# Side-chain swaps in an antibody Fv against ribonuclease VapC

The target is ribonuclease VapC from the TACK group.

Target sequence: MKISLVLDASAVAKWFVEEDESEEMRRIRDLHINGMVIIYIPSLLFVELSNALRYIGGLTPTDVINAIEALKILHLKVVSDLEVLDRAIEIAFNHSITVYDAVYVALARTTGSKLITYDKELLSKFSNIAGKASQIIKELSYTL

Starting Fv, numbered sequentially along each chain: VH: EVQLVESGGGLVQPGGSLRLSCAASEFTFSNLWMSWVRQAPGKGLEWVSVISNKGSASYADSVKGRFTISRDNSKNTLYLQMNSLRAEDTGVYYCARIVFWALNYWGQGTLVTVSS VL: DIQMTQSPSSLSASVGDRVTITCQASQDIGIYANWYQQKPGKAPKLLIFDAKILLTGVPSRFSASGSGTDFTFTISSLQPEDIATYYCHQFRNKRMTFGQGTRLEIK

Predicted starting complex, target first:
């Protein structure tokens, strides 16, 4: 049984723009490519990543298109936002977060996954399932 | 169109100093990492230095202690201060922008010649 | 530092030929190899990142593959405008390394 993960835009952006924890996020990508983990993403991620990369403020449209193509080629498990939306709405109201953020939490709960995020609110409110890549890699090294 | 234009190259004697500049335009310079890469005449590419968006720098061993990379985000300009120059530092110096953990745009280069 | 050992150092081929260049990293770099083209008298140009992702606008005759330590770059049908030197490259831990280059010429 493989360990499963959900990634949000704050995590995936580190694959394409050099930031703190980018090396750790590259290692998460390696684990996926080697078949050691399953990565689920909501379809919303493509839109949110595109917007995040645009607003980092240094990437051309061509840069963003190339990033999205690189993400598509990884063949991550894409789940329709609509499949988790009811649960995401409940989570958003119960924890006072946006529905956008709650989609990732709902997907993580539905798939039994850990959520990799750099959103401080998600890290604090959902610490039992959410963590930074460095934390999740540490947990995986004890089970792999 | 990302544009990177290097300047400040020229002829300098061994032991001398030179400061290279790279003017960046058509992108938000302050958010991205930048690098210098050099190429001796007829030779391959050699990485020189990288600087993060926050100013943290790393250097090839061959230049460490002699070269300093810096950036002025208000002027969209990358710099390479080269001190204690040696003949083996001769070459074309390229400024490059980093995205995808790769050098995805390059300037045209500026020639540095270290010769007596 | 991670060494990138590129082979061959030079290569002559005819228009239409399949051309293959290899690159070996001294340690496991995952998929994080990049490929550059440098035409005579010009600056290098990124063609491929993450072992196999072709940049938009790069002709489809270019491709690459590999993971770990062994990486391959291929031109499926060589064209006259492909005369260049090709470099593999890696960037980890704030340090970069290029292969020695492969000079490609047309017979």

Every complex here is a computed model, and every binding outcome is a prediction rather than a measurement.

## The light-chain framework and the CDR3 loops

The first mutant is light-chain F49M/F91I. Framework Phe49 rests against target Asn66 and Ala70, while the backbone of Phe91, in CDR-L3, hydrogen-bonds to target Arg26. Once these swaps are introduced, the predicted interaction weakens sharply. Met49 reaches only Asn66, Ile91 has no stable contact, and heavy-chain contacts with target Glu18 and Asn66 also slip. The aromatic rings may help position both chains, though their roles cannot be separated here. The starting Fv remains the baseline, the design on which new swaps are made.

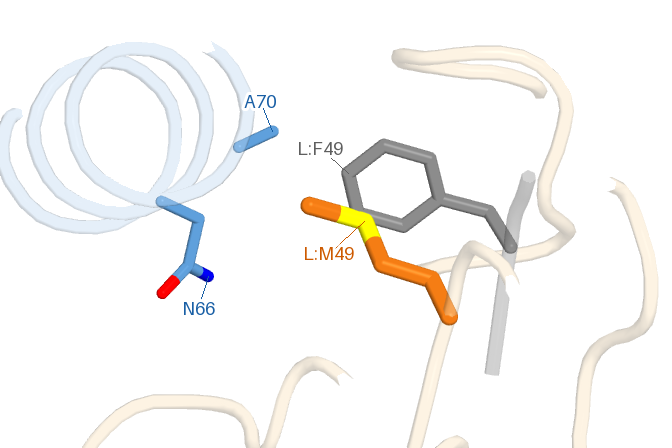
Light-chain F49M beside target Asn66 and Ala70, with the old side chain gray, the new one orange and target residues blue. In every panel, a dashed line is a polar contact in that particular model; the text counts only contacts that most of the models share.

Light-chain N93G removes a CDR-L3 side chain from a residue whose backbone hydrogen-bonds to target Glu23. It would seem that this leaves predicted affinity about where it was, and the swap is not kept. Gly93 makes the same backbone bond, so the asparagine side chain probably adds little.

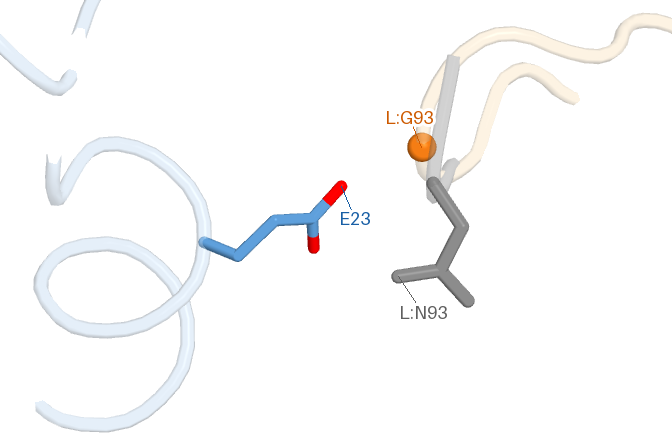
Light-chain N93G beside target Glu23.

Next, heavy-chain R97L is paired with light-chain F91L. Arg97, in CDR-H3, forms a salt bridge with target Asp63 and hydrogen-bonds to the backbone of target Gly58; Phe91 has its backbone bond to target Arg26. My guess from the prediction is that the pair weakens binding severely. The model settles on no reliable arrangement, so new contacts cannot be read. Leucine cannot supply arginine's polar interactions, a plausible cause, but F91L may share the blame.

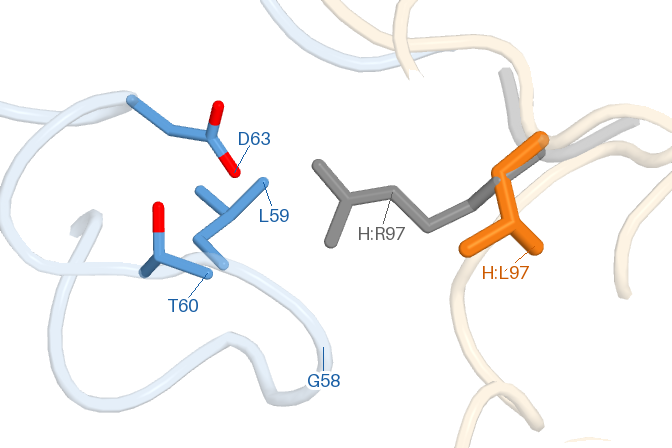
Heavy-chain R97L with target Gly58, Leu59, Thr60 and Asp63.

## CDR-L1 and the heavy-chain loops

Light-chain Y32P replaces a CDR-L1 tyrosine that lies against target Arg26, Arg29 and Asp30 and hydrogen-bonds to the Arg26 backbone. With proline in place, the modelled interaction becomes far weaker, and the complex is again too uncertain to inspect. Proline probably lacks the reach to engage this target helix and may also distort the loop.

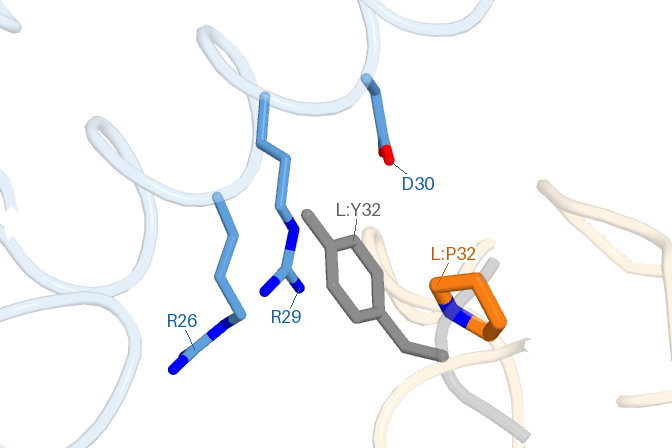
Light-chain Y32P with target Arg26, Arg29 and Asp30.

Heavy-chain R97L returns, now with light-chain I31W. Arg97 holds target Gly58 and Asp63, and Ile31, in CDR-L1, touches target Arg29 and Ile33. The pair appears to leave predicted affinity lower. Trp31 meets target Ile33 and Leu74, but Leu97 only grazes Gly58 and loses the salt bridge, while CDR-H1 contacts rearrange. The missing charge pair is a likely cost, although the tryptophan's own effect is unknown.

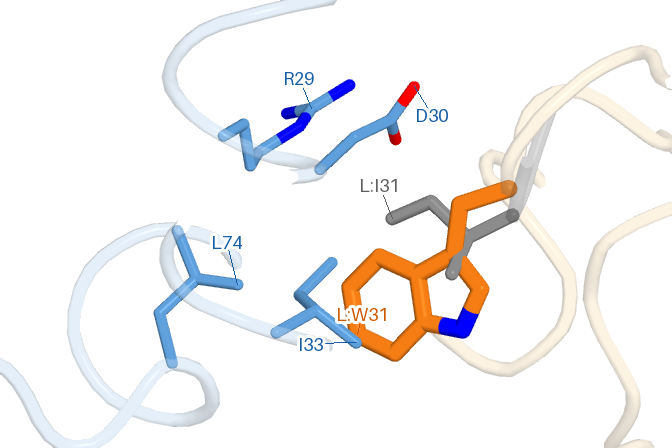
Light-chain I31W with target Arg29, Asp30, Ile33 and Leu74.

Heavy-chain F27Y and light-chain G30P alter the first CDR of each chain. Phe27 sits against target Gly58, and Gly30 scarcely reaches target Asp30. I read the prediction as binding essentially unchanged, so the starting Fv is still the baseline. Tyr27 shifts to target Thr60 and Pro30 settles against Asp30, while light-chain contacts with target Arg29 and Glu23 drop away elsewhere. Gains and losses may simply cancel.

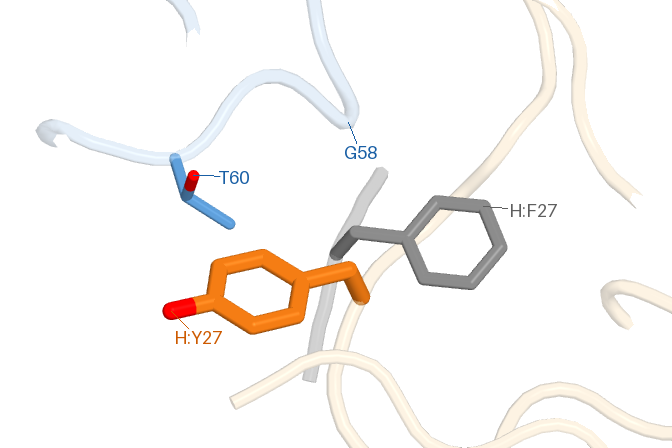
Heavy-chain F27Y near target Gly58 and Thr60.

## Around target Glu18 and Arg26

Heavy-chain W101E comes with light-chain K52Y. Trp101, in CDR-H3, covers target Glu18, Ser22, Glu23 and Arg26, and its backbone bonds to Glu18; Lys52, in CDR-L2, just brushes target Ile73. Once both swaps are made, the computed interaction weakens. Glu101 forms salt bridges with target Arg26 and Arg29 but lets go of Glu18, and Tyr52 stays marginal. Losing Glu18 may outweigh the new charge pairs, though neither swap is tested alone.

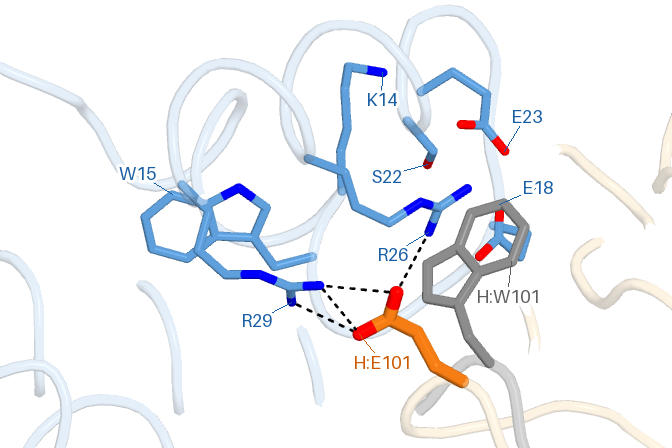
Heavy-chain W101E among target residues including Glu18, Ser22, Glu23, Arg26 and Arg29.

Light-chain Y32E puts an acid where tyrosine lies across target Arg26, Arg29 and Asp30. Predicted affinity would seem to stay about level, and the baseline holds. Glu32 forms salt bridges with Arg26 and Arg29 but sits near the negative Asp30. Light-chain Arg92 switches from target Glu23 to Asp30, and light-chain Asn93 loses its bond to Glu23. The added attraction is perhaps offset by repulsion and by the release of Glu23.

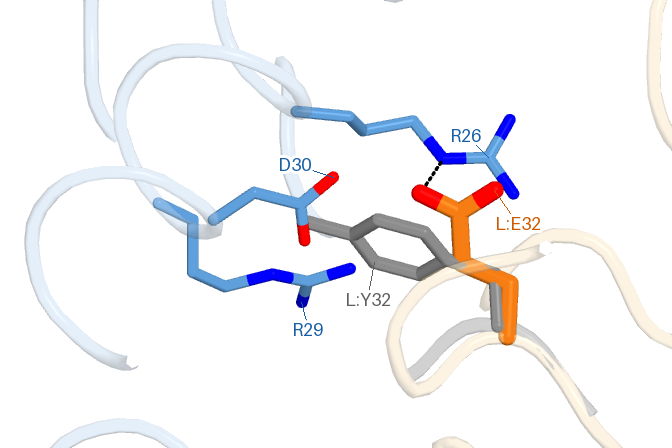
Light-chain Y32E facing target Arg26, Arg29 and Asp30.

Heavy-chain W101H is combined with light-chain N93G. Trp101 spreads over target Glu18, Ser22, Glu23 and Arg26, and the Asn93 backbone bonds to Glu23. My guess, going by the model, is that these swaps strengthen binding, and this mutant becomes the baseline. His101 hydrogen-bonds to Glu18 through its side chain and still leans on Arg26, while Gly93 has no lasting contact. Since N93G alone makes little difference, histidine is the likelier source of the gain. A compact polar ring may suit this charged patch better than a broad, mostly nonpolar one.

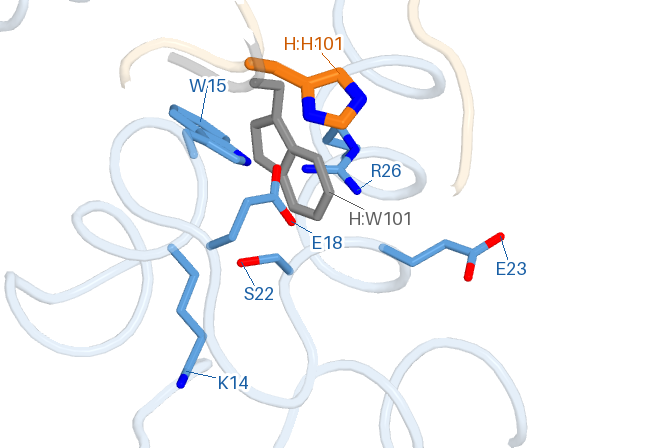
Heavy-chain W101H among target residues including Glu18, Ser22, Glu23 and Arg26.

On this baseline, heavy-chain N104V joins light-chain Y32L. Asn104, in CDR-H3, hydrogen-bonds to target Asp63, and Tyr32 now touches and hydrogen-bonds to target Arg26 and Asp30. Once the two nonpolar residues are introduced, the predicted interaction weakens. Val104 hardly reaches Asp63, although heavy-chain Tyr105 picks up a bond to it, and Leu32 merely rests on Arg26. Stripping polar groups from beside charged partners could explain the decline, but it cannot be assigned to one swap.

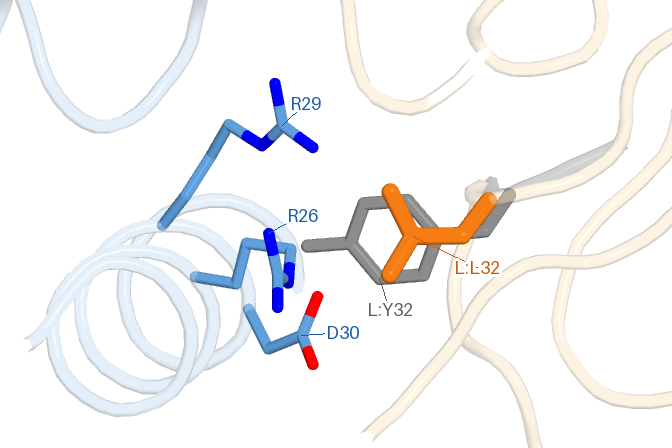
Light-chain Y32L with target Arg26, Arg29 and Asp30.

## The target's Gly58 loop and Asp63 helix

Heavy-chain F100Y is tried with light-chain L55G. Phe100, in CDR-H3, pairs backbone to backbone with target Phe16 and nestles among target Phe16, Asp63, Asn66 and Ala67; Leu55, in CDR-L2, touches Asn66. It would seem that the swaps lower computed affinity. Tyr100 keeps the backbone bond and adds a hydrogen bond to Asn66 but loses Ala67, and Gly55 all but leaves Asn66. Reduced packing at either position may cost more than the new bond returns.

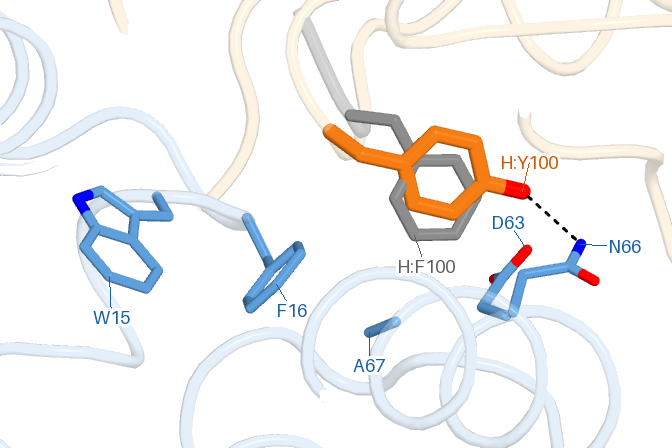
Heavy-chain F100Y with target Trp15, Phe16, Asp63, Asn66 and Ala67.

Heavy-chain T28P changes a CDR-H1 residue that only skims target Gly57 and Gly58. I expect from the model that binding stays much the same, so the swap is left behind. Pro28 sits more closely against Gly57 and other contacts hold steady, which suggests a tolerant position at the rim.

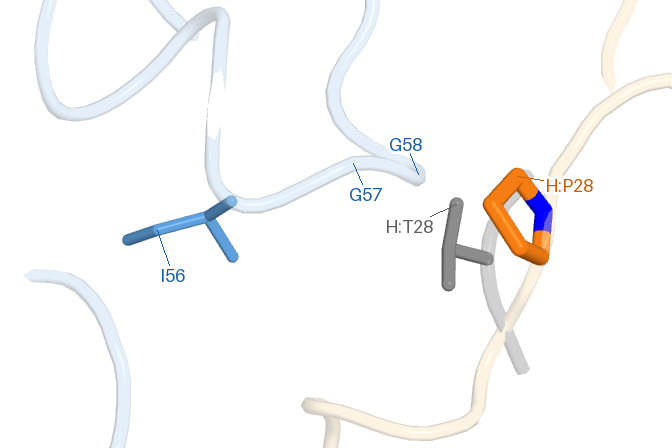
Heavy-chain T28P beside target Ile56, Gly57 and Gly58.

Heavy-chain V99L/N104S changes CDR-H3 where Val99 touches target Leu59 and Asn104 bonds to target Asp63. With these swaps in, the predicted interaction strengthens, and both enter the baseline. Leu99 spans target Val17, Leu59 and Asp63, Ser104 makes no persistent contact, and heavy-chain His101 gains a hydrogen bond to target Arg26. The longer leucine plausibly fills a partly hydrophobic space, and the Asn104 bond looks dispensable here, but the gain belongs to the pair.

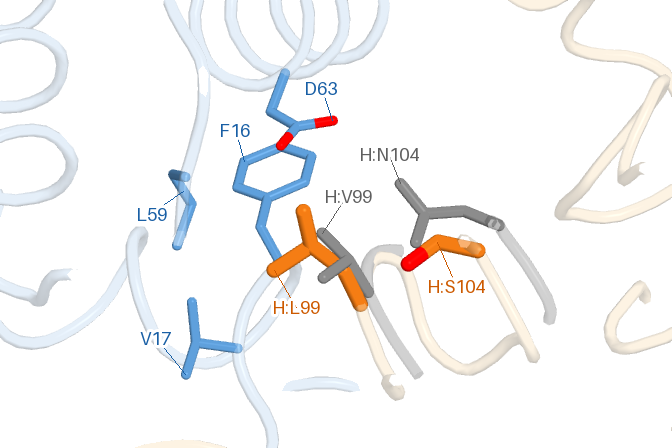
Heavy-chain V99L/N104S with target Phe16, Val17, Leu59 and Asp63.

Heavy-chain F100Y is now paired with light-chain D50K. Phe100 occupies its site between target Phe16 and the Asp63 helix, while Asp50, in CDR-L2, forms a salt bridge with target Arg29. Predicted affinity appears to end up far lower, and no trustworthy complex emerges. Lysine would set a positive charge against Arg29, a likely penalty, though F100Y has now appeared in two unfavorable mutants and may contribute.

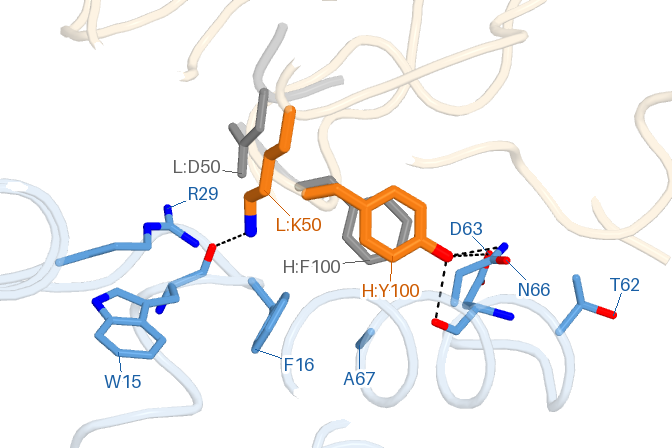
Heavy-chain F100Y and light-chain D50K with target residues including Phe16, Arg29, Asp63 and Asn66.

Heavy-chain R97M changes only the arginine that ties down target Gly58 and Asp63. My reading of the prediction is that it weakens binding. Met97 makes only glancing contact with Gly58, and heavy-chain Leu32 and Leu99 lose target Gly58 and Val17, respectively. Heavy-chain Tyr105 engages Asp63, evidently without making up the difference. In line with the R97L mutants, this suggests that the site needs arginine's charge and hydrogen bonding, which a long nonpolar chain cannot replace.

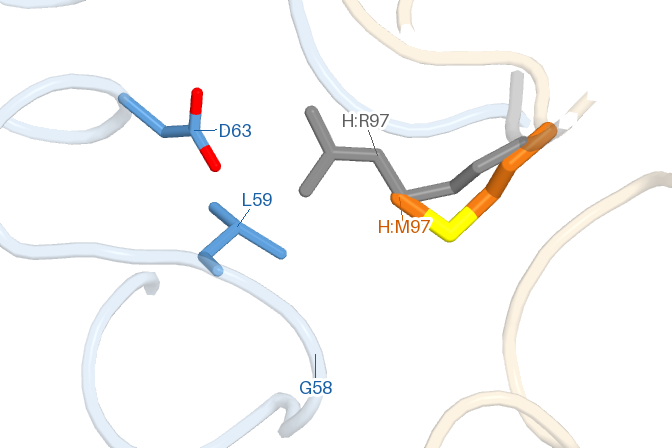
Heavy-chain R97M with target Gly58, Leu59 and Asp63.

## The target helix bearing Arg26, Arg29 and Asp30

Light-chain Y32E is tried again, on the baseline carrying heavy-chain V99L/W101H/N104S and light-chain N93G. Here Tyr32 lies against target Arg26 and Asp30 and hydrogen-bonds to each. Once glutamate is introduced, the modelled interaction strengthens, and the swap is kept. Glu32 forms a salt bridge with Arg26, though it remains near Asp30. Light-chain Arg92 pairs with Asp30, and light-chain Ile31 gains contact with target Arg29 and Ile33. This time no contacts with target Glu23 are given up, which may be why a previously neutral swap now helps.

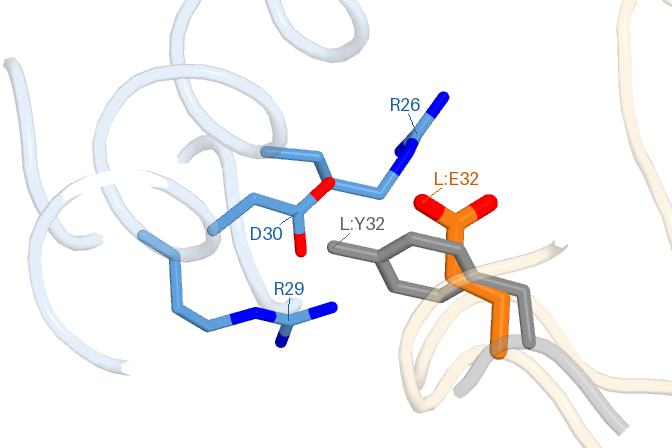
Light-chain Y32E beside target Arg26, Arg29 and Asp30.

Heavy-chain H101F is combined with light-chain E32D. His101 hydrogen-bonds to target Glu18 and Arg26, and Glu32 lies along Arg26 and pairs with its charge. It would seem that the swaps leave predicted affinity lower, so neither is kept. Phe101 touches target Trp15, Phe16, Glu18, Ser22 and Arg26 but makes no hydrogen bonds. Asp32 forms salt bridges with target Arg26 and Arg29, yet no longer lies against Arg26. Either the lost histidine bonds or the shorter acid could be responsible.

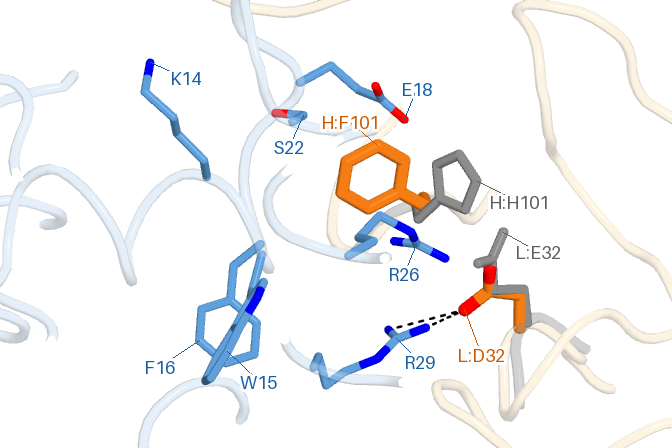
Heavy-chain H101F and light-chain E32D with target residues including Trp15, Phe16, Glu18, Arg26 and Arg29.

## The whole interface

The best design carries heavy-chain V99L/W101H/N104S and light-chain Y32E/N93G. It is predicted to bind far better than the starting Fv, and its interface is modelled with confidence.

Final Fv: VH: EVQLVESGGGLVQPGGSLRLSCAASEFTFSNLWMSWVRQAPGKGLEWVSVISNKGSASYADSVKGRFTISRDNSKNTLYLQMNSLRAEDTGVYYCARILFHALSYWGQGTLVTVSS VL: DIQMTQSPSSLSASVGDRVTITCQASQDIGIEANWYQQKPGKAPKLLIFDAKILLTGVPSRFSASGSGTDFTFTISSLQPEDIATYYCHQFRGKRMTFGQGTRLEIK

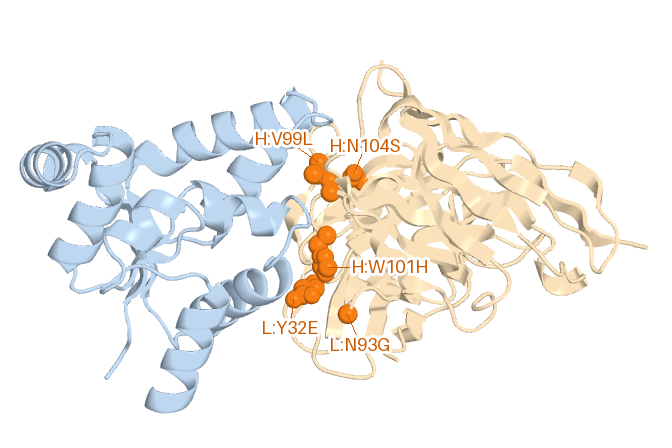
The final complex, with the target pale blue, the binder pale orange and side chains that differ from the start as orange spheres.

The predictions favor an interface built around heavy-chain CDR-H3: arginine at 97 for target Gly58 and Asp63, leucine at 99 against target Val17 and Leu59, phenylalanine at 100 between target Phe16 and Ala67, and histidine at 101 bonding to target Glu18 and Arg26. Support for the last three comes from paired swaps and is less direct. On the light chain, they favor acids facing the target's arginines, with Asp50 at Arg29 and, given suitable neighbors, Glu32 at Arg26. Light-chain Phe49 and Phe91 seem best left aromatic, whereas heavy-chain positions 27 and 28 and light-chain positions 30 and 93 tolerate the swaps tried.

The predictions disfavor nonpolar replacements for heavy-chain Arg97, proline at light-chain 32 and, probably, a positive charge at light-chain 50. On this charged surface, wider packing or an extra salt bridge is not enough in itself: the favored side chains suit their partners while leaving the hold on target Glu18, Arg26 and Asp63 intact.